# Designing a minibinder against ATP synthase subunit delta

How do you cover a hydrophobic patch that has carboxylates along its edges? Burying nonpolar surface is favorable, but taking water away from a charge is costly. That is the problem at this largely helical site on ATP synthase subunit delta, from an unclassified member of Candidatus Margulisiibacteriota.

Here is the target sequence: MRKKFEIDIPALLLEAEKNKCVESFEEDLFSLYKLYKSNYEVREVLTDPKYSLEFKMDCLKDIYKDANSSDFFYNFVALLMDYNLFSRLYSIYHKFQKLVAEKYNLTILQIITAVPLSREKNEKIKIKLELLLNNKIILKNIVDARIYGGLILKIPPDKIVDVSIRKKLLDLNQHIHNF

And here is our 68-residue starting binder: MKRRVYPRFYDPETGRYVEYKDLPEPRDLDYDELVDLYFEARRRGGEEAEAFARYVRRNIAEYRRRLQ

Co-folded model of the target and the binder:
């Protein structure tokens, strides 16, 4: 027995660089991972061999129609379909993101919000964080309604800035018990 | 409320109003709900389900515009 097909992540980055789409491809991979993780019907359609490659791609192109995703991205998705690699999508994305961050000297930050950030708010936060950290960043928005509002910022290696409404309520409850 | 409200929508591709009672109204659903609904409609297939999928996709486009 031997290993099955594996994605060569350094080669994938080189090809994305040749196509001048590294940033958009990294963003589209993250979006695809979120879509796959969060959506039962997406997983059912994308992984079922009874649906043709053409049908699956048509569905995805409809979802991404307004995102102006590159042909490079769609060719990579077709590769994922042909080799049944969707179960490895997080690992592929994580390795790619890490390699991009290392090559371009970027800091990867996660921001957790109760509702999705608008593009305007995301860009404003990114710019402020780049100034504070004196470095370029990749800002990844993760939605978690359980925080009720505000945000949680995760800064590698282990720093967390929690200014969520959930945290404020927990602090208030702790104050009441101590009083 | 008292009354079931089935999706009723204009389909520009066919030039007709369609009523589709097998799936919920996409209006005011969040993004993940809309995407699941789109894929379920596409999986079901058929003329009315495909028209409904196009309607859901338009709701996805509207959702994205509100985010920008």
């Amino acid at each position: 027995m031997r290993k099955k097909f594996e994605i060569d992540i350094p080669a994938l980055l080189l090809e994305a660089e040749k196509n001048k789409c590294v940033e958009s491809f990294e963003e589209d991979l993250f979006s695809l991972y979120k879509l796959y993780k969060s959506n039962y019907e997406v997983r059912e359609v994308l992984t079922d061999p009874k649906y043709s490659l053409e049908f699956k791609m048509d569905c995805l192109k409809d979802i991404y129609k307004d995102a102006n995703s590159s042909d490079f991205f769609y060719n990579f998705v077709a590769l994922l379909m042909d080799y049944n690699l969707f179960s490895r999508l997080y690992s592929i994305y994580h390795k790619f993101q890490k390699l991009v961050a290392e090559k371009y000297n970027l800091t990867i930050l996660q921001i957790i919000t109760a509702v999705p950030l608008s593009r305007e708010k995301n860009e404003k936060i990114k710019i402020k964080l780049e100034l504070l950290l004196n470095n370029k960043i990749i800002l990844k928005n993760i939605v978690d309604a359980r925080i009720y509002g505000g945000l949680i910022l995760k800064i590698p290696p282990d720093k967390i800035v929690d200014v969520s409404i959930r945290k404020k309520l927990l602090d208030l409850n702790q104050h009441i018990h101590n009083f | 409320m008292k009354r079931r409200v089935y999706p009723r929508f204009y389909d520009p591709e066919t030039g007709r109003y369609v009523e589709y009672k097998d799936l919920p109204e996409p209006r005011d659903l969040d993004y993940d709900e809309l995407v699941d609904l789109y894929f379920e409609a596409r999986r079901r297939g058929g003329e009315e389900a495909e028209a409904f999928a196009r309607y859901v996709r338009r709701n996805i486009a509207e959702y994205r515009r509100r985010l920008q």

Every structure and binding change here comes from computational assessment of predicted interfaces, not from measurement. We compare each candidate with the reference, the best design so far. Residues belong to the binder unless I assign them to the target.

## The two binder helices

We begin with V to I at position 35 and R to N at position 42, both in helix 1. V35 rests against target L35, N39 and I63. R42 lies on target F55 and C59 and forms salt bridges with target D58 and D62. The bottom line is far poorer predicted binding. No reliable pose emerges. Asparagine cannot form salt bridges, and isoleucine may crowd its neighbors, so either could be responsible.

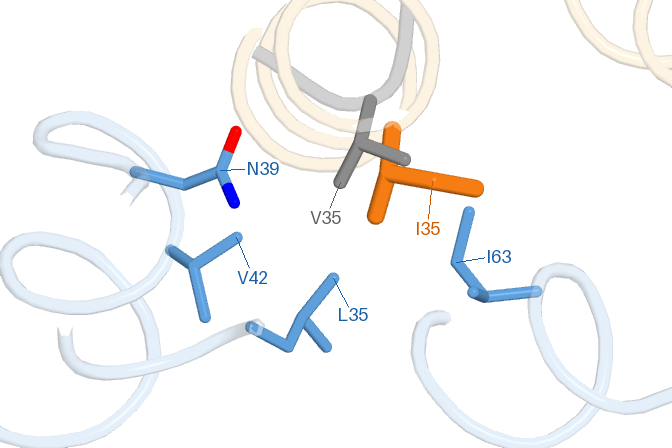
V to I at position 35, overlaid on the reference pose, with the old side chain gray, the new one orange, and target L35, N39, V42 and I63 blue. These views use one predicted model apiece and draw its polar contacts as dashes; a bond that most other predictions lack is treated as absent in the text.

Next comes Y to S at position 63, where the helix 2 tyrosine has no consistent target contact. This candidate should bind far less tightly than the reference. Its placement is uncertain, and contacts don't explain why. Perhaps the ring supports the binder's own fold.

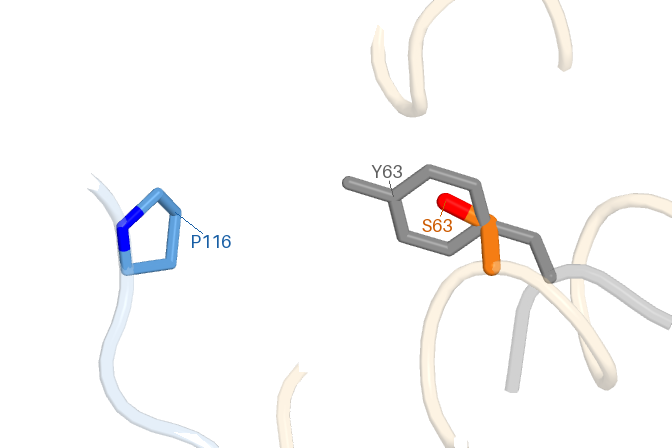
Y to S at position 63, with target P116.

Now take Y to F at position 38 with R to V at position 43. Y38 covers target C59, D62 and I63 and hydrogen-bonds to that aspartate. R43 pairs with target E41 and touches target V45 and Y51. The predicted interaction suffers badly. There is no dependable pose, but both edits remove partners for target carboxylates, a plausible cost.

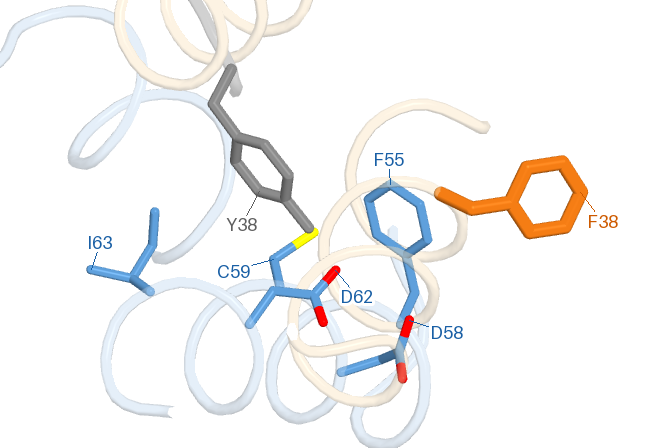
Y to F at position 38, overlaid on the reference pose, with target F55, D58, C59, D62 and I63.

Consider E to R at position 40 with A to T at position 61. E40 sits against target E41, acid beside acid, while A61 only grazes target D66. The prediction is improved binding, and we carry both edits forward in a new reference. R40 still touches target E41, and T61 hydrogen-bonds to target D66. Relief of repulsion, the new bond, or both may account for the gain.

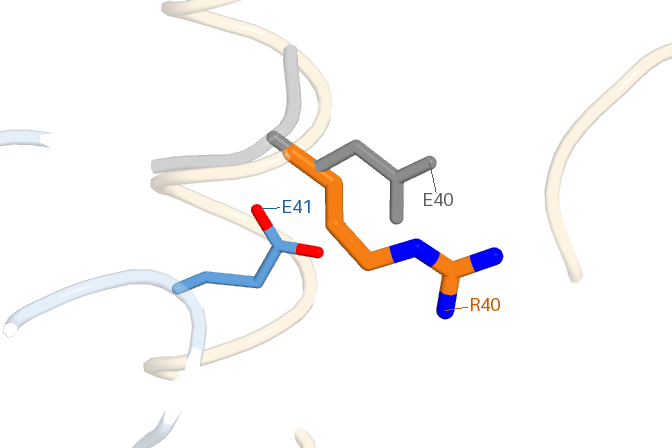
E to R at position 40, with target E41.

What about I to Y at position 60, where the helix 2 isoleucine just brushes target I63? This candidate should bind much more weakly than the reference. The tyrosine contacts target I63 and hydrogen-bonds to its backbone, while R57 loses touch with target K65. The larger ring may disturb how the helix sits, despite the added bond.

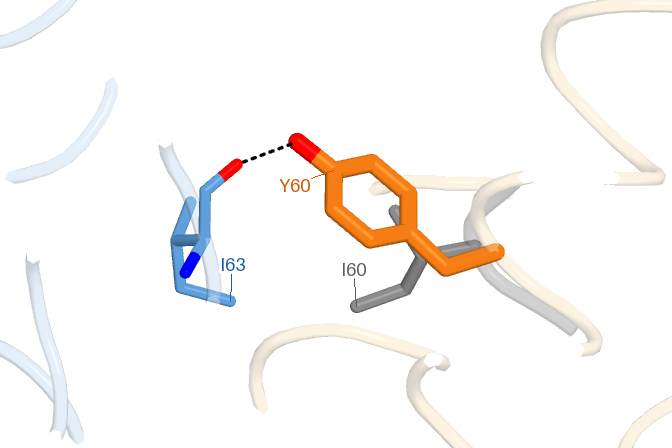
I to Y at position 60, with target I63.

Here Y to F at position 38 comes with R to S at position 40. Y38 donates its hydrogen bond to target D62, and R40 leans on target E41. The modelled interaction suffers greatly. F38 keeps the ring contacts without that bond, and S40 still meets target E41. Meanwhile V35 loses target I63, and R42 loses its bridge to target D58. I suspect the missing hydroxyl, although this pair doesn't isolate it.

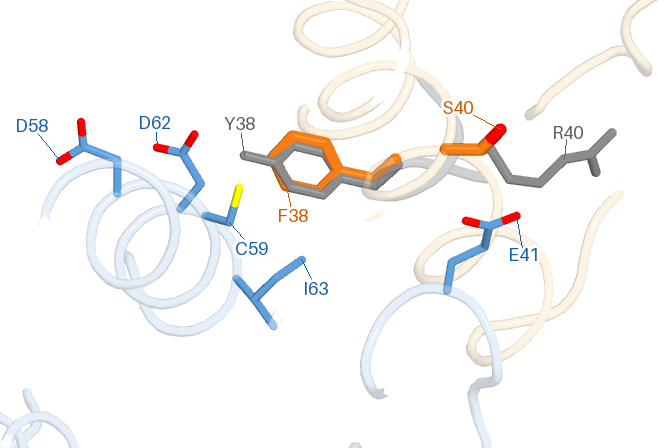
Y to F at position 38 and R to S at position 40, with target E41, D58, C59, D62 and I63.

## Around target E41 and the binder's tail

We turn to D to Q at position 36, whose aspartate touches target E41. The upshot is essentially unchanged predicted binding, so the reference stays. Q36 reaches target N39 as well, and R40 gains a salt bridge to target E41. These polar contacts may only repay the cost of displacing water.

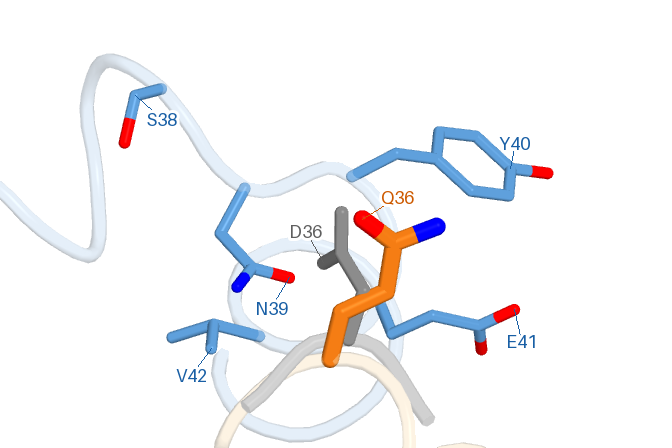
D to Q at position 36, with target S38 through V42.

At the tail we have Q to E at position 68, where glutamine skims target E120. This candidate should bind about as well as the reference, which we keep. E68 holds no steady contact, suggesting that the terminus can stay in solvent.

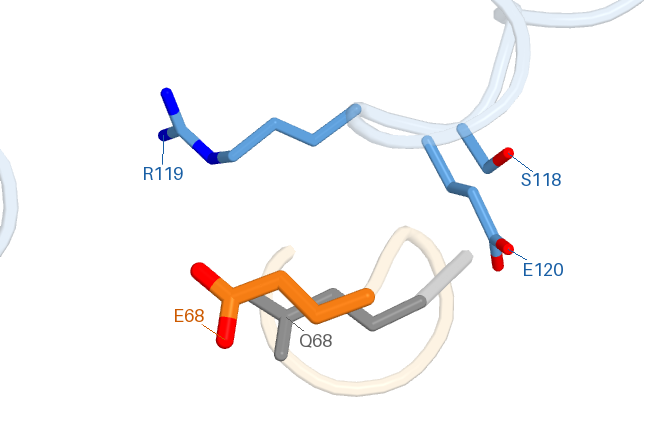
Q to E at position 68, with target S118, R119 and E120.

Back in helix 1, R to Q at position 40 replaces the arginine lying against target E41. The computed interaction is essentially unaffected, and R40 stays. Glutamine makes the same contact, so a positive charge seems unnecessary. If this position helped earlier, removing the acid is the likelier reason.

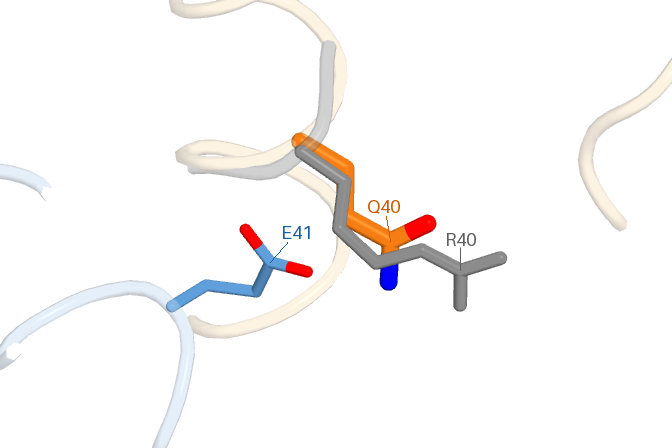
R to Q at position 40, with target E41.

## Along the target's helical face and out to the tail

Now we combine Y to R at position 31 with R to V at position 57. Y31 lightly touches target L35 and I63. R57 contacts target D62 and K65, bonds to the former's backbone, and bridges to target D66. The bottom line is much poorer predicted binding. R31 bonds to the backbone of target I63, but V57 merely touches target D62. V35 also loses target I63, and R42 its bridge to target D58. Either edit could be loosening the interface.

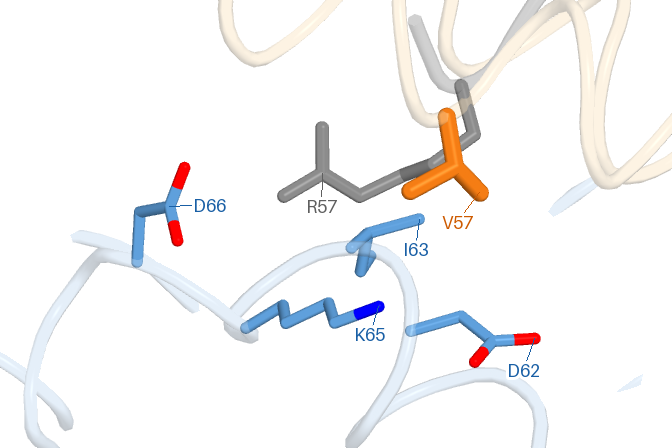
R to V at position 57, with target D62, I63, K65 and D66.

Take D to V at position 32, where aspartate has only glancing contact with target S38 and N39. This candidate should roughly match the reference, so we keep D32. V32 hydrogen-bonds to target N39 through its backbone, which may explain why the side chain matters little.

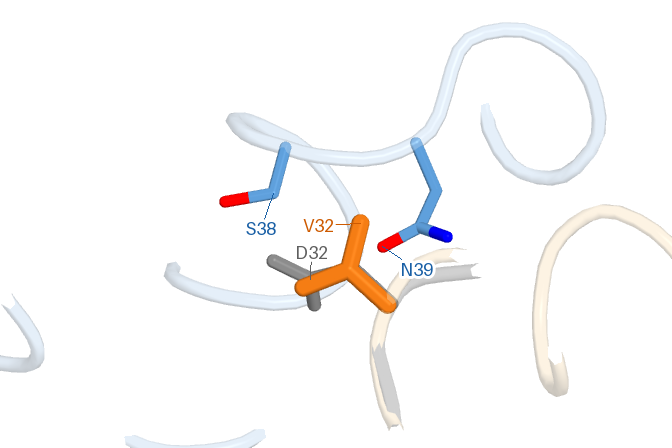
D to V at position 32, with target S38 and N39.

Next are Y to V at position 38 and F to L at position 39. Both rings lie on target C59 and I63. Y38 also bonds to target D62, while F39 reaches target E41, V42 and V45. The predicted interaction suffers severely. No trustworthy pose remains, probably because the smaller side chains cannot cover the patch, though we cannot divide the blame.

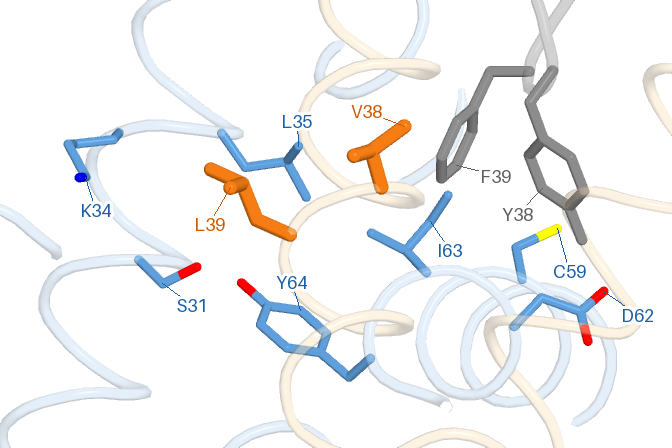
Y to V at position 38 and F to L at position 39, overlaid on the reference pose, with target residues including L35, C59, D62 and I63.

Another candidate joins D to N at position 36 with Q to E at position 68. D36 meets target E41, and Q68 grazes target E120. In short, predicted binding is about the same, and the reference stands. N36 hydrogen-bonds to target N39 and the backbone of target Y40 and E41, while E68 approaches the like charge of target E120. The effects could cancel, but the earlier single edits suggest both positions are tolerant.

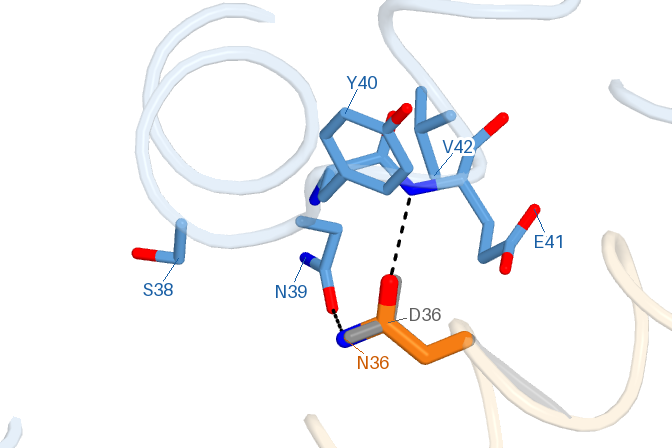
D to N at position 36, with target S38 through V42.

Then we have E to L at position 19 with Q to R at position 68. E19, on a strand, makes no lasting target contact, and Q68 only brushes target E120. This candidate should bind less tightly than the reference. L19 finds no target partner either, while R68 sits near target R119. Repulsion between the arginines is one possible cause, and an effect of leucine on the fold is another.

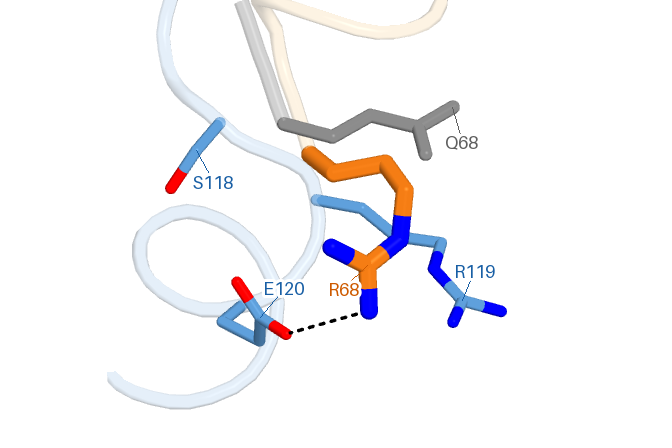
Q to R at position 68, with target S118, R119 and E120.

## Helix 1 and the acidic edges

With Y to A at position 38, we replace the residue that covers target C59 and I63 and bonds to target D62. The modelled interaction suffers heavily. The binder can no longer be placed with confidence. This single edit shows that the prediction depends on Y38, presumably through its ring, its hydroxyl or both.

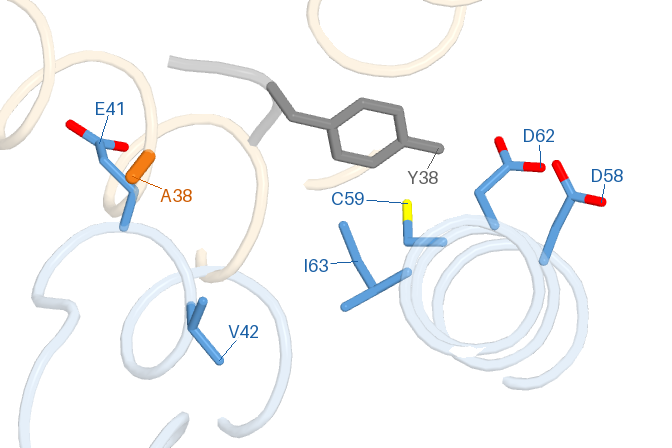
Y to A at position 38, overlaid on the reference pose, with target residues including D58, C59, D62 and I63.

Now consider R to K at position 43. The arginine bridges to target E41, touches target E44 and V45, and hydrogen-bonds to target Y51. The bottom line is improved predicted binding, and this becomes the reference. K43 bridges to both target E41 and E44 while resting on target V45 and Y51, although R57 loses its bridge to target D66. Lysine's compact charged tip may fit better between the two glutamates.

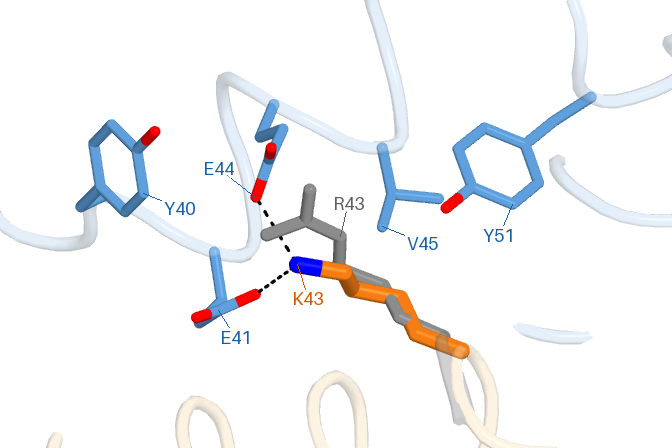
R to K at position 43, with target Y40, E41, E44, V45 and Y51.

## The whole interface

The best design carries E to R at position 40, A to T at position 61 and R to K at position 43. It is predicted to bind far better than the start, with a confidently modelled interface.

Here is its sequence: MKRRVYPRFYDPETGRYVEYKDLPEPRDLDYDELVDLYFRARKRGGEEAEAFARYVRRNITEYRRRLQ

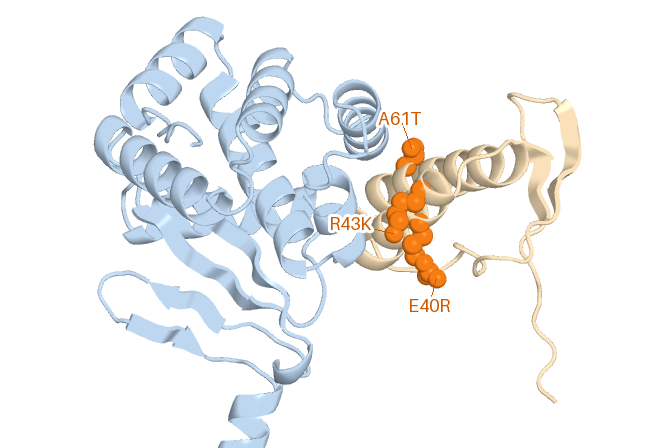
The final complex, with the target pale blue, the binder pale orange, and the changed side chains at positions 40, 43 and 61 as orange spheres.

So what does this target want? The predictions favor a hydrophobic center on helix 1, with V35, Y38 and F39 covering target L35, V42, V45, C59 and I63. Of these, the case for tyrosine at 38 is the most direct. Around that center, they favor partners for the acids: arginine at 42 for target D58 and D62, lysine at 43 for target E41 and E44, and probably arginine at 57 and threonine at 61 for target D62 and D66. Position 40 does equally well with arginine or glutamine, and an acid there is probably best avoided.

Positions 32 and 36 tolerate the edits tried, and 68 accepts glutamate, though arginine there is suspect. The predictions argue against shrinking the central aromatics, putting tyrosine at 60, or trading Y63 for serine, even though that ring has no steady contact with the target.